Shaping a nanobody against citrate lyase acyl carrier protein

The target was the acyl carrier protein of bacterial citrate lyase. Its site combined an exposed strand, a neighbouring helix and nearby loops.

Target sequence: MKINQPAVAGTLESGDVMIRIAPLDTQDIDLQINSSVEKQFGDAIRTTILDVLARYNVRGVQLNVDDKGALDCILRARLEALLARASGIPALPWEDCQ

Starting nanobody, numbered sequentially rather than by an antibody scheme: QVQLVESGGGLVQAGGSLRLSCAASGRTSSITHMGWFRQAPGKEREFVAAINWDSGSTYYADSVKGRFTISRDNAKNTVYLQMNSLKPEDTAVYYCAALVEDVRGPGYYHYRPYWGQGTQVTVSS

The binder's CDR3 loop paired backbone to backbone with target Ile29, Leu31 and Ile33, while its other loops and framework met the helix around Leu50 and Asp51. All structures and effects on binding here were computed, not measured. Each design was made from the best so far, called the reference. Replacements always refer to the binder.

The first design changed CDR3 Glu101 to Tyr, Gly107 to Ile and Tyr108 to Gly, and its predicted hold on the target was far weaker. No reliable pose emerged. Tyrosine could not reproduce Glu101's salt bridge to target Arg46, and glycine had no side chain to rest on Gln32, but neither loss was tested alone.

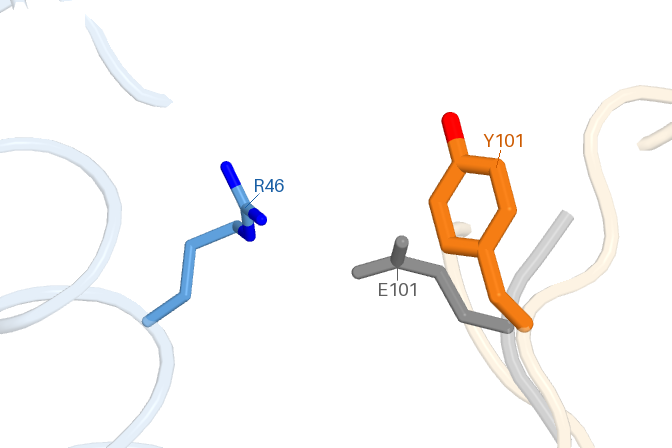
Glu101 to Tyr by target Arg46, laid onto the reference pose, with the old side chain gray, the new orange and target residues blue. Each close-up shows one of several predicted models, with close polar atoms joined by dashes; only those that persist from model to model count as bonds in the text.

Given Tyr109 to Gln and His110 to Tyr in CDR3, the model expected greatly diminished binding. It could not place the binder confidently. Tyr109 had leaned on and hydrogen-bonded to target Arg46, and His110 had bonded to Asp28 and Asp30, an arrangement that a bulkier tyrosine may not have suited.

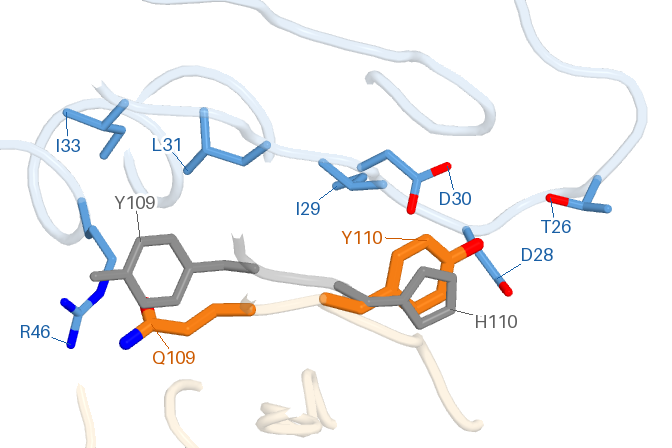
Tyr109 to Gln and His110 to Tyr, laid onto the reference pose near target Asp28, Asp30 and Arg46.

According to the prediction, Tyr109 to Arg with Tyr111 to Val bound far worse than the reference. The pose was uncertain. CDR3's Tyr111 had covered target Ile29, Leu31 and Leu50, a hydrophobic patch that valine probably could not span, and the new arginine risked repulsion from Arg46.

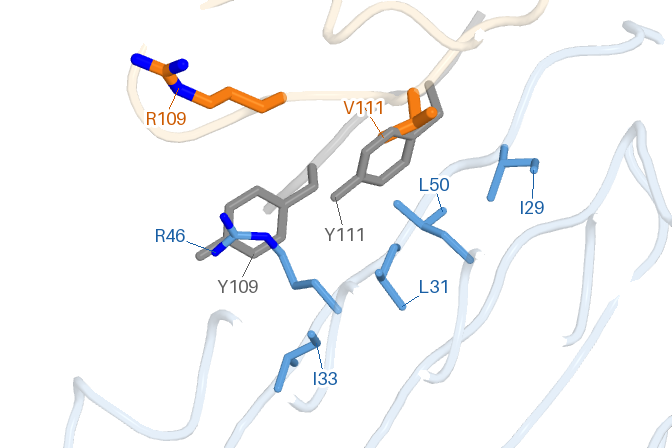
Tyr109 to Arg and Tyr111 to Val, laid onto the reference pose near target Leu31, Arg46 and Leu50.

With His110 to Asn and Tyr111 to Ser, the modelled hold was much weaker. Again no dependable pose formed. Asparagine could in principle still bond to the target's aspartates, whereas small, polar serine offered little to its hydrophobic patch.

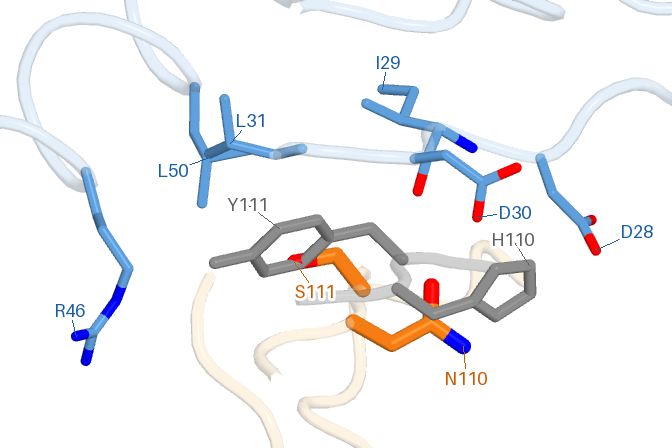
His110 to Asn and Tyr111 to Ser, laid onto the reference pose near target Asp28, Asp30 and Leu50.

Given Arg112 to Lys in CDR3, the model expected improved binding, and this design became the reference. Lysine still lay against target Asp28 but lost the salt bridge. Elsewhere, binder Phe37, Phe47 and Tyr59 gained contact with target Arg59, Asn57 and Arg55 respectively, suggesting that the binder had settled differently.

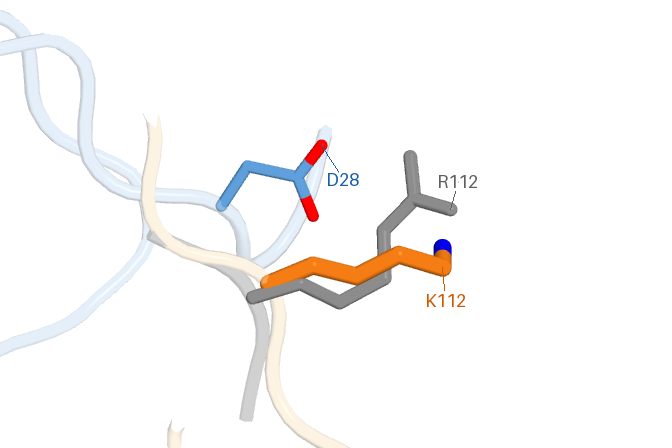
Arg112 to Lys beside target Asp28.

The prediction had Asn52 to Arg in CDR2, with Tyr111 to Phe, binding worse than the reference. Position 52 traded a hydrogen bond to target Asp51 for contact with Thr47. Phenylalanine kept the hydrophobic patch covered and touched Arg46, but binder Tyr109 lost its bond to that arginine.

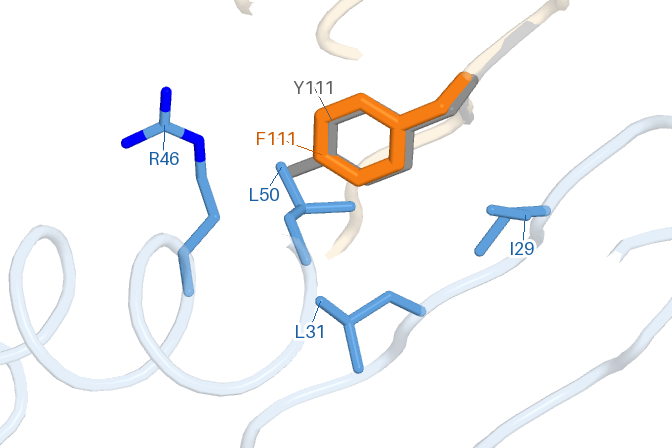
Tyr111 to Phe among target Ile29, Leu31, Arg46 and Leu50.

In the variant with Gly107 to Phe, Tyr109 to Trp and Tyr111 to Thr, the predicted hold was far weaker. Its placement was unresolved. All three positions had paired with the target strand, so added bulk at two and a lost ring at the third may have disrupted that pairing.

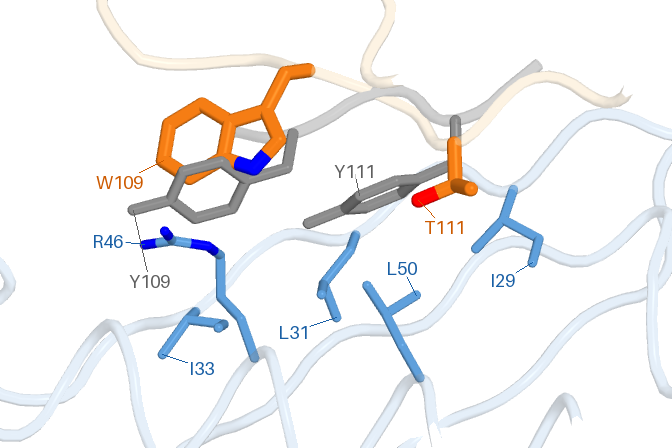
Tyr109 to Trp and Tyr111 to Thr, laid onto the reference pose near target Leu31, Ile33 and Leu50.

Given Thr32 to Trp in CDR1 and His110 to Asn, expected binding was essentially unaltered, and the reference stayed. Tryptophan reached beyond target Leu50 to Asp43 and Arg46, though binder Asn52 lost its bond to Asp51. Asn110 preserved the bonds to Asp28 and Asp30, which pointed to serine as the likelier problem in the earlier pairing.

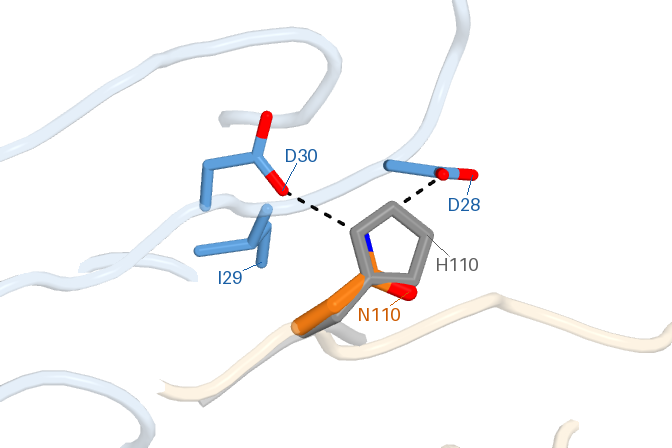
His110 to Asn beside target Asp28, Ile29 and Asp30.

According to the prediction, Tyr108 to Gly with His110 to Ala bound far worse. No convincing complex formed. The replacements removed side chains that had hydrogen-bonded to target Gln32, Asp28 and Asp30, and glycine may also have loosened the loop.

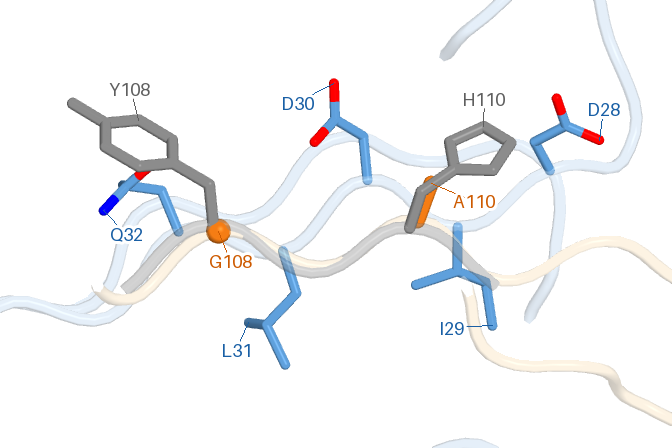
Tyr108 to Gly and His110 to Ala near target Asp28, Asp30 and Gln32.

With Tyr108 to Val, Tyr109 to Glu and Tyr111 to Ile, the computed hold was much weaker. The model found no trustworthy pose. Three rings lining the target strand had gone at once, and the branched hydrophobic substitutes probably could not cover the same surface.

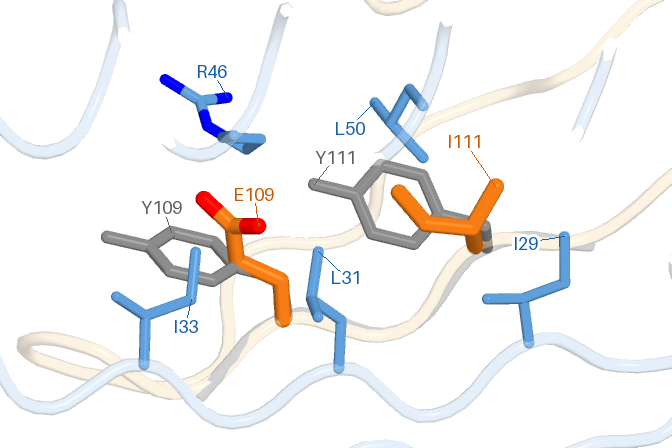
Tyr109 to Glu and Tyr111 to Ile near target Leu31, Arg46 and Leu50.

Given Tyr108 to Leu, Tyr111 to Phe and Pro113 to Phe, all in CDR3, the model expected diminished binding. Leucine still touched target Gln32 but could not hydrogen-bond to it, and position 113 swapped contact with Gln27 for Arg59. Phe111 again touched Arg46 while Tyr109's bond to it vanished.

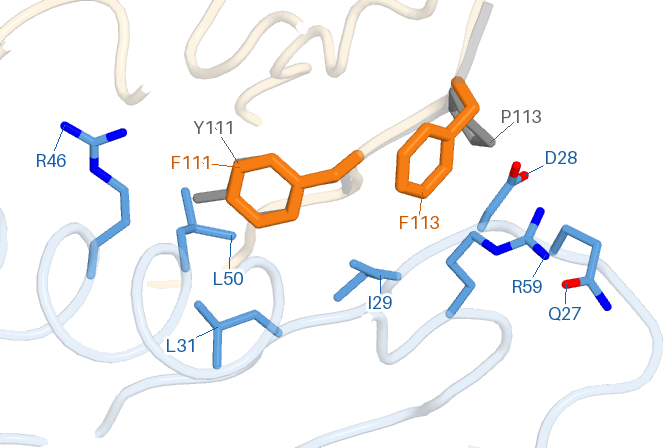
Tyr111 to Phe and Pro113 to Phe near target Gln27, Arg46, Leu50 and Arg59.

The prediction had Asn52 to Leu with Asp54 to Arg, both in CDR2, binding better, making this design the reference. Leucine rested against target Asp51 instead of bonding to it, and binder His33 lost its contacts. Where Asp54 had made no steady contact, arginine formed a salt bridge with target Asp43. Reversing the charge beside this acidic helix plausibly helped, though it was not tested alone.

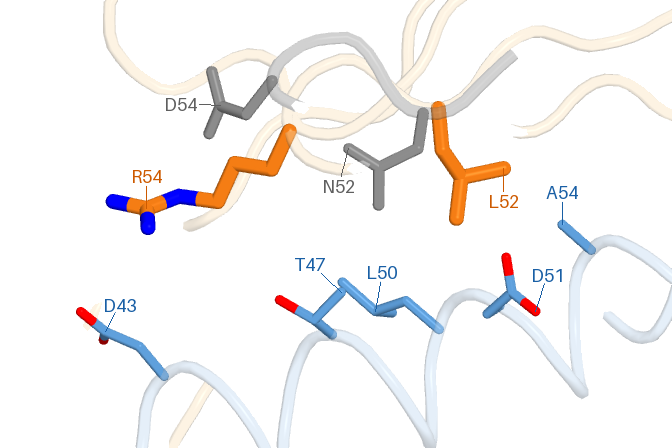
Asn52 to Leu and Asp54 to Arg near target Asp43 and Asp51.

In the variant with His33 to Gln in CDR1 and Leu99 to Asp and Tyr109 to Thr in CDR3, the predicted hold was about unchanged. Gln33 only grazed the target, while Asp99 gained a salt bridge to target Arg59. Threonine kept the backbone bond to Leu31 but lost tyrosine's bonds to Glu38 and Arg46, and binder Glu101 lost its salt bridge. Gains and losses seemed to cancel, and nothing was carried forward.

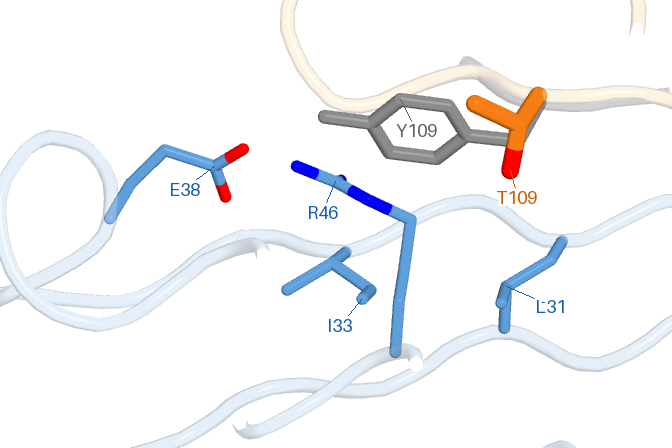
Tyr109 to Thr near target Leu31, Ile33, Glu38 and Arg46.

Given His33 to Gln, Ser55 to Thr in CDR2 and Lys112 to Arg, the model expected improved binding, and this became the reference. Gln33 and Thr55 only brushed the helix, while Arg112 restored the salt bridge to target Asp28. Since lysine had won earlier, the contacts did not establish which replacement helped.

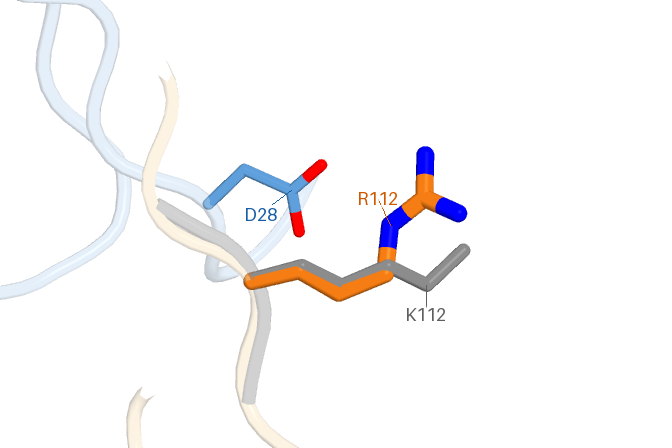
Lys112 to Arg beside target Asp28.

According to the prediction, Tyr59 to Ala in CDR2 bound far worse. Tyrosine had hydrogen-bonded to target Asp51 and lain across Asp51, Ala54 and Arg55, whereas alanine scarcely reached the helix. This lone replacement marked the tyrosine as a likely anchor.

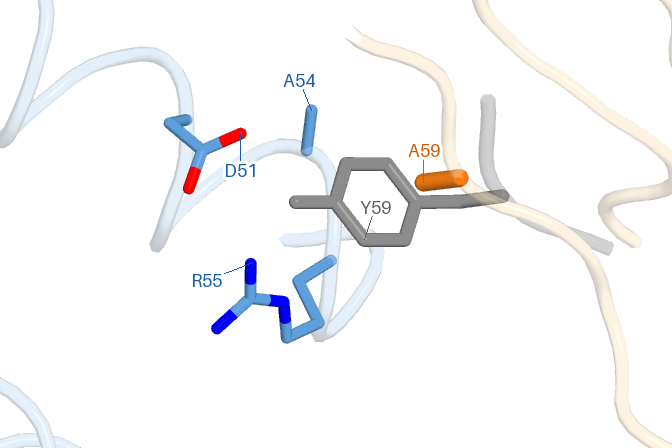
Tyr59 to Ala facing target Asp51, Ala54 and Arg55.

In the Gly107 to Pro variant, the modelled hold was much the same, and the reference stood. Proline kept the backbone bond to target Ile33 and touched Gln32, but lost the bond to Glu38. Binder Tyr111 took over from Tyr109 in bonding to Arg46.

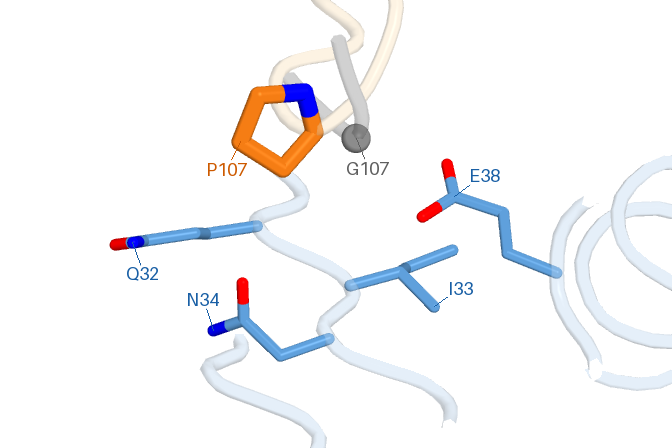
Gly107 to Pro near target Gln32, Ile33 and Glu38.

Given Thr32 to Phe, the model expected diminished binding. Both side chains touched target Leu50, but binder Tyr109 lost its bond to Arg46 and Arg112 packed less against Asp28. Size alone did not explain this, since tryptophan had been tolerated in another background.

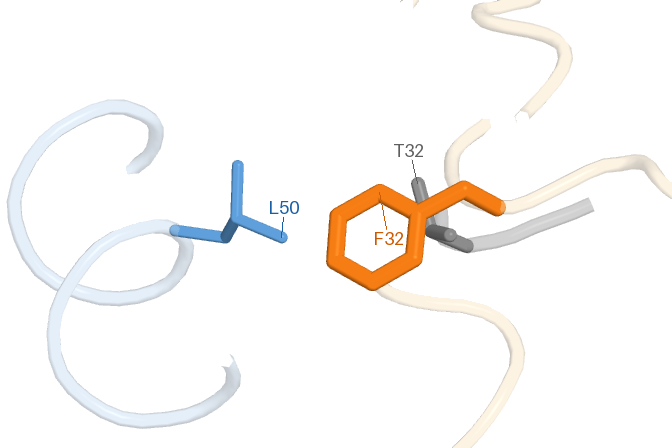
Thr32 to Phe beside target Leu50.

The prediction had Arg54 to Tyr, Tyr59 to Gln and Tyr111 to Phe together binding far worse. Tyr54 touched target Thr47 but gave up the Asp43 salt bridge, and Gln59 retained only contact with Arg55. Phe111 once more coincided with the loss of Tyr109's bond to Arg46.

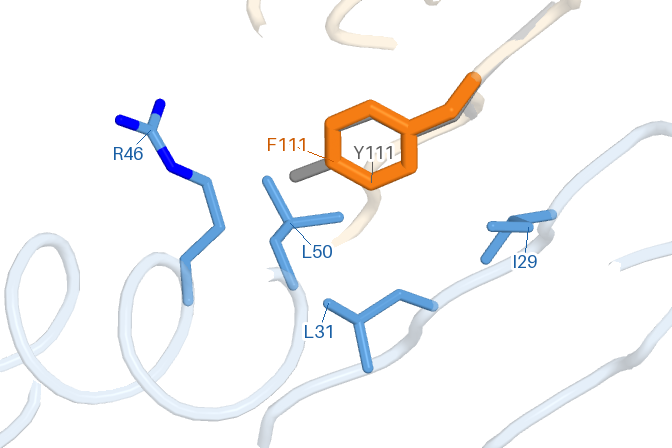
Tyr111 to Phe near target Ile29, Leu31, Arg46 and Leu50.

The best design overall carried His33 to Gln, Asn52 to Leu, Asp54 to Arg and Ser55 to Thr, with Arg112 restored. It had a confidently modelled interface and was predicted to bind far better than the start.

Final sequence: QVQLVESGGGLVQAGGSLRLSCAASGRTSSITQMGWFRQAPGKEREFVAAILWRTGSTYYADSVKGRFTISRDNAKNTVYLQMNSLKPEDTAVYYCAALVEDVRGPGYYHYRPYWGQGTQVTVSS

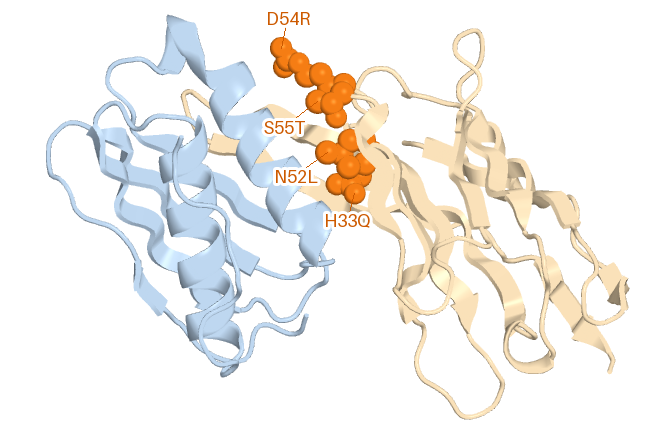
The final complex, with the target pale blue, the binder pale orange and side chains differing from the start as orange spheres.

The predictions favored a CDR3 that paired with the target strand through binder positions 107, 109 and 111. They preferred tyrosine at 111, over target Ile29, Leu31 and Leu50, and a compact hydrogen-bonding residue at 110, histidine or asparagine, facing Asp28 and Asp30. Position 107 accepted glycine or proline, and 112 held a positive charge near Asp28. Along the helix, they favored Tyr59 against target Asp51, and Leu52 together with Arg54, the latter reaching Asp43.

The changes to avoid were shrinking Tyr59, placing phenylalanine at 32 and stripping several CDR3 side chains at once. Every design that replaced Tyr108 or Tyr111 also fared worse, although always alongside other replacements, while Tyr109 gave way without cost only to threonine, in a design that gained contacts elsewhere.